Designing a nanobody against a Chloroflexota protein

The target is a Chloroflexota protein containing a mycothiol-dependent maleylpyruvate isomerase metal-binding domain, and the sequence here may be just one domain of it. The site is mostly helical, with a hydrophobic patch beside an acidic loop.

Target sequence: MSDQDIRETYLEAGEYFASVVDQVDIDGWDEPALGEWCVRDLTGHTYRSFTTVLSYSDKPAEKVELWRPVDFFLKAFESLADPKMVAERGRAAGLEIIDDPRMMVRGFAMYVKNKLEELSDDHVMGTPVGGMRLIDYLPTRTFELIIHTMDLAKAVGVDSAPPDRGMETTLGILGQIALYRGWAPSLVLAATGRGVLPDSFSVLG

Starting nanobody, 112 residues: EVQLVESGGGLVQAGGSLRLSCVASGIIDSDSSLAWYRQPPGNERDWVATIHPYLDFYADSVKGRFTVSRDNAKNTLYLQMNSLEPEDTATYYCWDRSRRIWGQGTLVTVSS

Every structure and binding effect described here is computed, not measured. Numbering runs sequentially along each chain rather than by an antibody scheme.

At the start, the binder's CDR2 loop lies across target Met103, Met104, Phe108 and Tyr111, while binder Tyr37, Trp47, Thr50 and Arg97 gather around target Asp99. Each design is made from, and compared with, the best so far, called the template.

Does p.Tyr58Gln, in CDR2, undermine what the template already does well?

Result: Yes, predicted binding falls sharply. Binder Tyr58 only grazes target Met103, yet with glutamine no reliable complex emerges. So slight a contact does not explain the loss; perhaps the ring supports the nanobody's own structure.

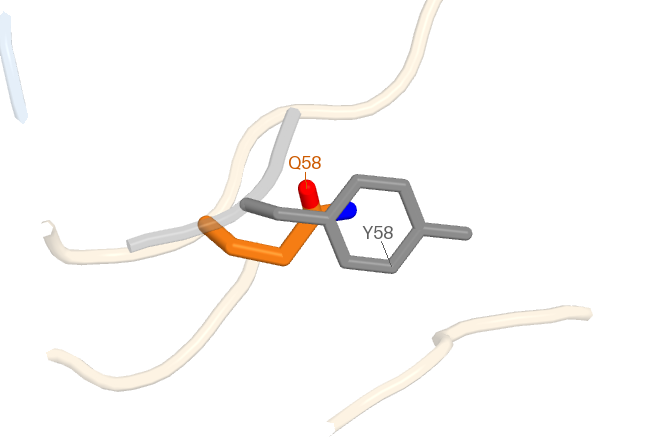
The p.Tyr58Gln change, with the old side chain gray and the new orange; target residues, blue in close-ups, are too distant to appear here. Each close-up shows one of several predicted models, with close polar atoms joined by dashes; some don't hold up in repeat predictions, and the text doesn't count them.

How would you characterise the effect of p.Phe57Asn in CDR2 with p.Arg97Ala in CDR3?

Result: Strongly unfavourable for predicted binding. In the template, Phe57 rests against target Met103, Met104 and Phe108, and binder Arg97 touches target Glu96 and Ile98 while forming a salt bridge to Asp99. The variant has no dependable placement. Losing the ring, the charge or both could be responsible.

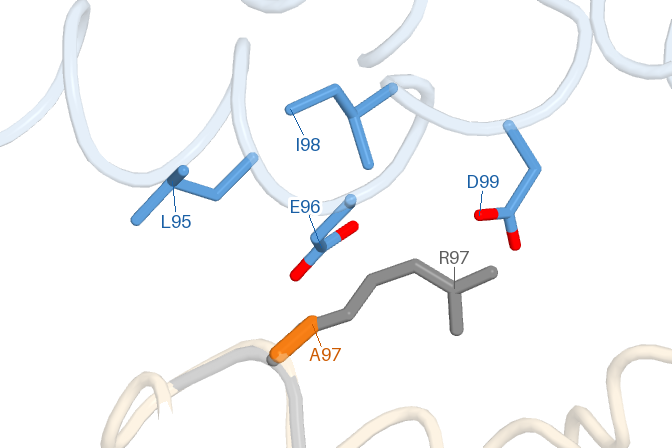
The p.Arg97Ala change, overlaid on the template's pose, with target Leu95, Glu96, Ile98 and Asp99.

For p.Tyr54Trp, in CDR2, which way does binding move?

Result: Downward, in the prediction. Binder Tyr54 lies against target Leu54, Phe108 and Tyr111 and hydrogen-bonds to Asp58. The larger tryptophan keeps all of these and adds target Ser55, so the contacts do not explain the decline. Touching more of the target is no guarantee of improvement.

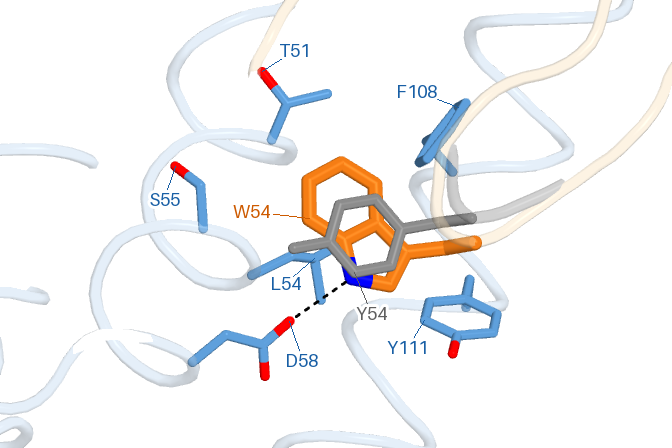
The p.Tyr54Trp change among target Leu54, Ser55, Asp58, Phe108 and Tyr111.

What is the verdict on p.Ser32Thr in CDR1 with p.Pro53Lys in CDR2?

Result: Neutral, with computed binding about the same. Neither position holds a lasting contact with the target, before or after, which probably explains the tolerance. Elsewhere, binder Trp47 picks up target Asp100, and binder Arg97 leaves target Glu96. The starting design remains the template.

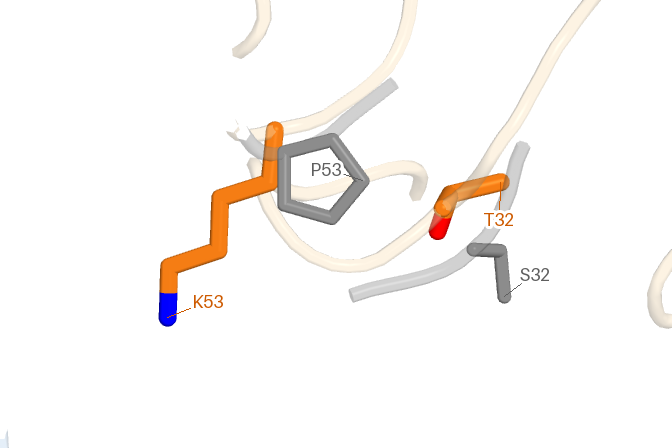
The p.Ser32Thr and p.Pro53Lys changes, with no target residue near enough to draw.

Do p.Arg97Gly and p.Arg100Tyr, both in CDR3, undermine the template?

Result: Yes, predicted binding suffers badly. Glycine removes the side chain that pairs with target Asp99, tyrosine replaces the one leaning on target Leu95, and no convincing complex forms. Removing positive charge beside an acidic loop is a plausible cause, though the changes cannot be judged separately.

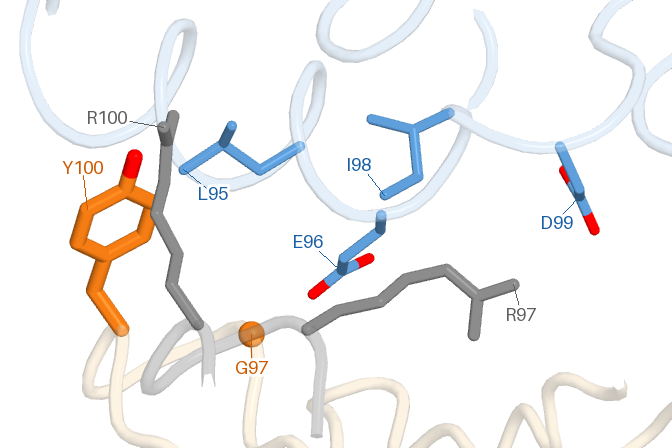
The p.Arg97Gly and p.Arg100Tyr changes beside target Leu95, Glu96, Ile98 and Asp99.

What effect does p.His52Thr have together with p.Tyr54Trp?

Result: Favourable, as modelled binding improves. In CDR2, His52 hydrogen-bonds to target Tyr47 and touches Met104 and Phe108; threonine keeps only Phe108. Binder Trp54 covers target Thr51 and Ser55 as well as Leu54, Phe108 and Tyr111, here without the Asp58 hydrogen bond. Binder Asp31 also gains a salt bridge to target Lys59.

Tryptophan alone does worse, so Thr52 makes the difference in this setting, perhaps by leaving room for the larger ring to settle. Both changes enter the template.

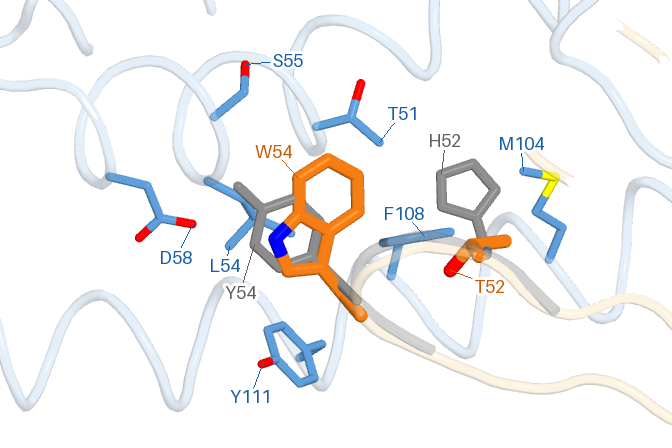
The p.His52Thr and p.Tyr54Trp changes with target Thr51, Leu54, Ser55, Asp58, Met104, Phe108 and Tyr111.

In which direction do p.Ser33Tyr, in CDR1, and p.Arg97Lys take binding?

Result: Steeply upward, by prediction. Binder Ser33 has no stable target contact, whereas tyrosine reaches target Glu96, Met104 and Phe108 and hydrogen-bonds to Tyr47, the partner His52 once had. In this template, binder Arg97 bonds to the backbone of target Leu95 and Ile97 and touches Ile98. Lysine bonds to the backbone of target Leu95 and Glu96 and forms a salt bridge with Asp99. Binder Arg100 also pairs with target Glu88. The credit cannot be divided, and both changes are carried forward.

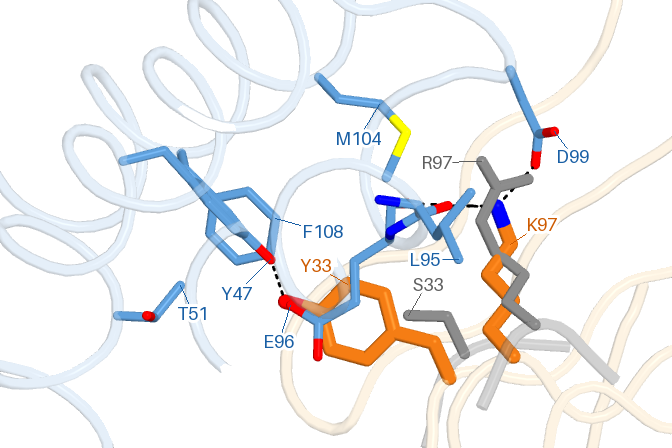
The p.Ser33Tyr and p.Arg97Lys changes with target Tyr47, Leu95, Glu96, Asp99, Met104 and Phe108.

Your verdict on p.Lys97Glu?

Result: Highly detrimental to predicted binding. Where lysine offers a positive charge to target Asp99 and hydrogen bonds to the nearby backbone, glutamate brings a negative charge, and the binder finds no reliable position. Repulsion from target Glu96 and Asp99 is the likely reason.

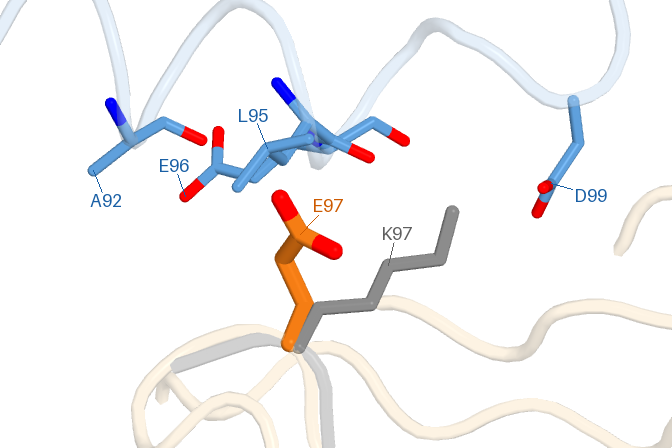
The p.Lys97Glu change, overlaid on the template's pose, with target Ala92, Leu95, Glu96 and Asp99.

Do p.Thr52Asp and p.Phe57Trp undercut the template's strengths?

Result: Yes, computed binding is far worse. Binder Thr52 and Phe57 both touch target Phe108, the latter also meeting Met103 and Met104, and the variant cannot be placed with confidence. Aspartate may bury a charge against this greasy patch, tryptophan may crowd it, or both.

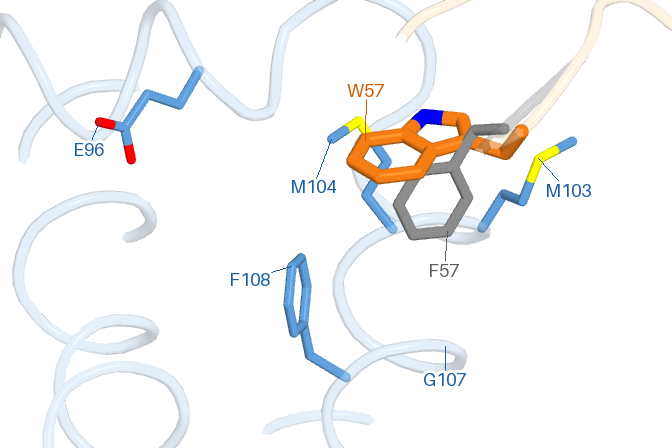
The p.Phe57Trp change, overlaid on the template's pose, with target Met103, Met104, Gly107 and Phe108.

How would you describe the effect of p.Thr50Leu with p.Phe57Tyr, both in CDR2?

Result: Very unfavourable in the model. Leucine cannot make threonine's hydrogen bond to target Asp99 and meets Ile97 and Met104 instead. Binder Tyr57 keeps the old ring's partners, adding target Ile98 and a bond to the Met104 backbone. But the binder shifts, and its framework residues Tyr37 and Trp47 also lose their hydrogen bonds to target Asp99. The new contacts apparently cannot replace that network, though neither change is tested alone.

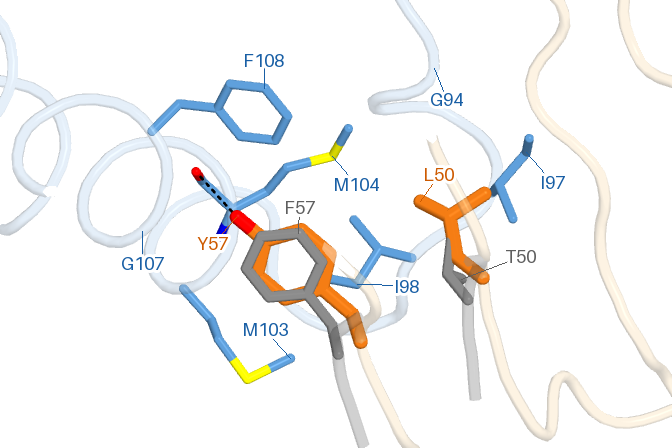
The p.Thr50Leu and p.Phe57Tyr changes with target Ile97, Ile98, Met103, Met104 and Phe108.

Which way does binding go with p.Trp54Thr?

Result: A long way down, as modelled. The template's Trp54 spans target Thr51, Leu54, Ser55, Phe108 and Tyr111, and now hydrogen-bonds to Asp58 too. With threonine, no trustworthy complex appears, presumably because so short a side chain cannot cover that surface.

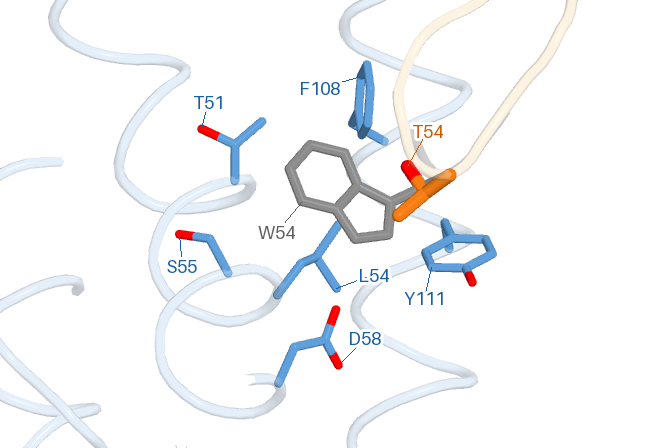
The p.Trp54Thr change, overlaid on the template's pose, with target Thr51, Leu54, Ser55, Asp58, Phe108 and Tyr111.

What is the verdict on p.Tyr33Leu with p.Tyr58Lys?

Result: Neutral for predicted binding. Binder Leu33 keeps target Glu96 but loses Tyr47, Met104 and Phe108, while binder Lys58 brushes target Met103 as tyrosine does. Binder Trp47 also loses its bond to target Asp99. The contacts do not explain why these losses cost so little. Evidently a ring at binder position 58 is not always needed, despite the glutamine result. Neither change is kept.

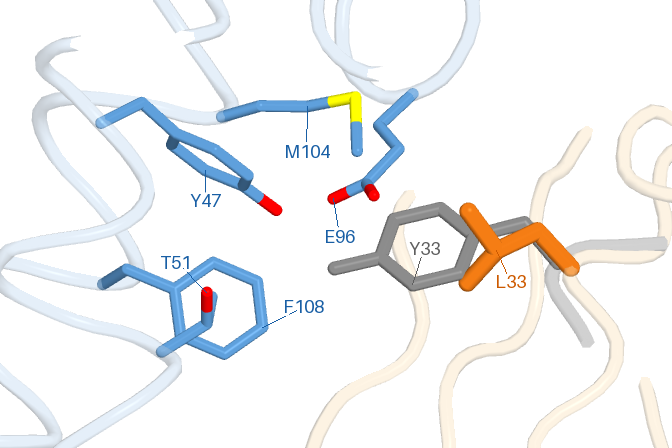
The p.Tyr33Leu change with target Tyr47, Thr51, Glu96, Met104 and Phe108.

Does p.Leu55Asp, in CDR2, undermine what the template does well?

Result: Yes, expected binding drops severely. Binder Leu55 nestles against target Gly107, Phe108 and Tyr111, and the aspartate variant has no credible bound arrangement. A carboxylate here would probably have to shed water with no positive partner to compensate.

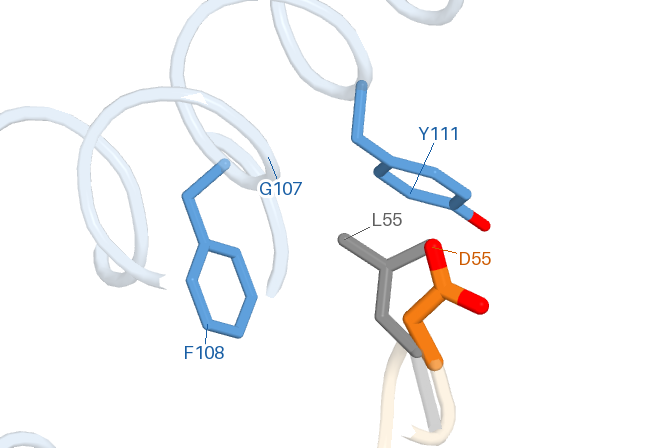
The p.Leu55Asp change, overlaid on the template's pose, with target Gly107, Phe108 and Tyr111.

What is the effect of p.Tyr33His with p.Leu55Val?

Result: Unfavourable, as predicted binding suffers. Binder His33 retains only target Glu96, and the shorter Val55 keeps target Phe108 and Tyr111 but cedes Gly107 to binder Phe57. Since Leu33 loses the same contacts in a neutral design, suspicion falls on valine, but neither change is isolated.

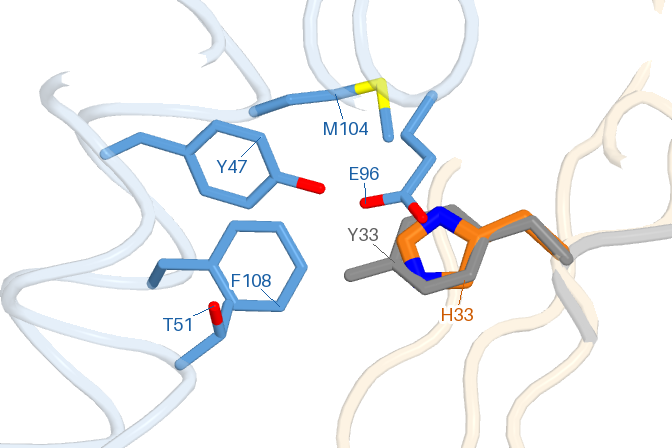
The p.Tyr33His change with target Tyr47, Thr51, Glu96, Met104 and Phe108.

For p.Trp54Lys, in what direction does binding move?

Result: Sharply downward in the computation. Lysine forms a salt bridge with target Asp58 and still touches Leu54, Phe108 and Tyr111, but gives up Thr51 and Ser55. Binder Asp31 also parts from target Lys59. A charge pair seems a poor substitute for a broad aromatic face, and the template keeps tryptophan.

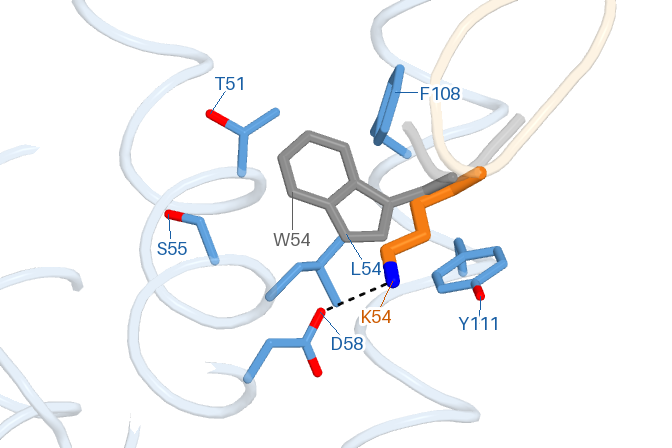
The p.Trp54Lys change with target Thr51, Leu54, Ser55, Asp58, Phe108 and Tyr111.

Your verdict on p.Asp31Thr, in CDR1?

Result: Beneficial, with better predicted binding. Threonine gives up the salt bridge to target Lys59 and makes no lasting contact of its own. Meanwhile binder Phe57 gains target Gly107, and binder Tyr33 loses target Met104. These contacts do not clearly explain the gain; one possibility is that less negative charge suits an acidic site. The change is kept.

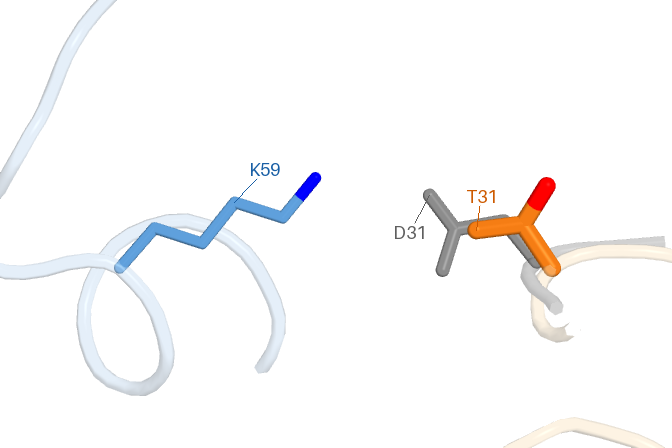
The p.Asp31Thr change with target Lys59.

The best design overall carries p.Asp31Thr, p.Ser33Tyr, p.His52Thr, p.Tyr54Trp and p.Arg97Lys. It is predicted to bind far better than the start, with a confidently modelled interface.

Final sequence: EVQLVESGGGLVQAGGSLRLSCVASGIIDSTSYLAWYRQPPGNERDWVATITPWLDFYADSVKGRFTVSRDNAKNTLYLQMNSLEPEDTATYYCWDKSRRIWGQGTLVTVSS

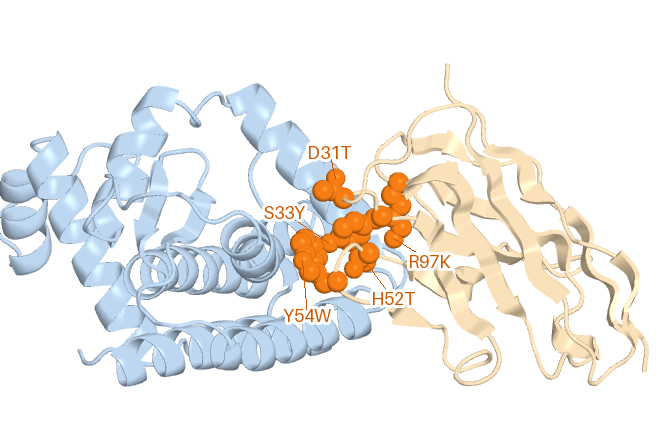
The whole final complex, target pale blue and binder pale orange, with side chains that differ from the start as orange spheres.

So what does this target want? At its acidic loop, the predictions favour hydrogen-bond donors and a positive charge: binder Tyr37, Trp47, Thr50 and Lys97 all converge on target Asp99. On the helical patch around target Phe108, they favour hydrophobic side chains from binder Trp54, Leu55 and Phe57, with the tryptophan paying off when accompanied by the small Thr52. Binder Tyr33 adds a hydrogen bond to target Tyr47, although leucine keeps pace there when paired with Lys58. At binder position 31, neutral threonine is preferred to aspartate.

The predictions disfavour acids at binder positions 55 and 97, and threonine or lysine at 54. Designs that replace binder Phe57 or dismantle the bonds around target Asp99 also fare badly, though Phe57 is only changed in pairs. An extra salt bridge is not automatically a gain: here the predictions favour satisfying target Asp99 while keeping the hydrophobic patch well covered.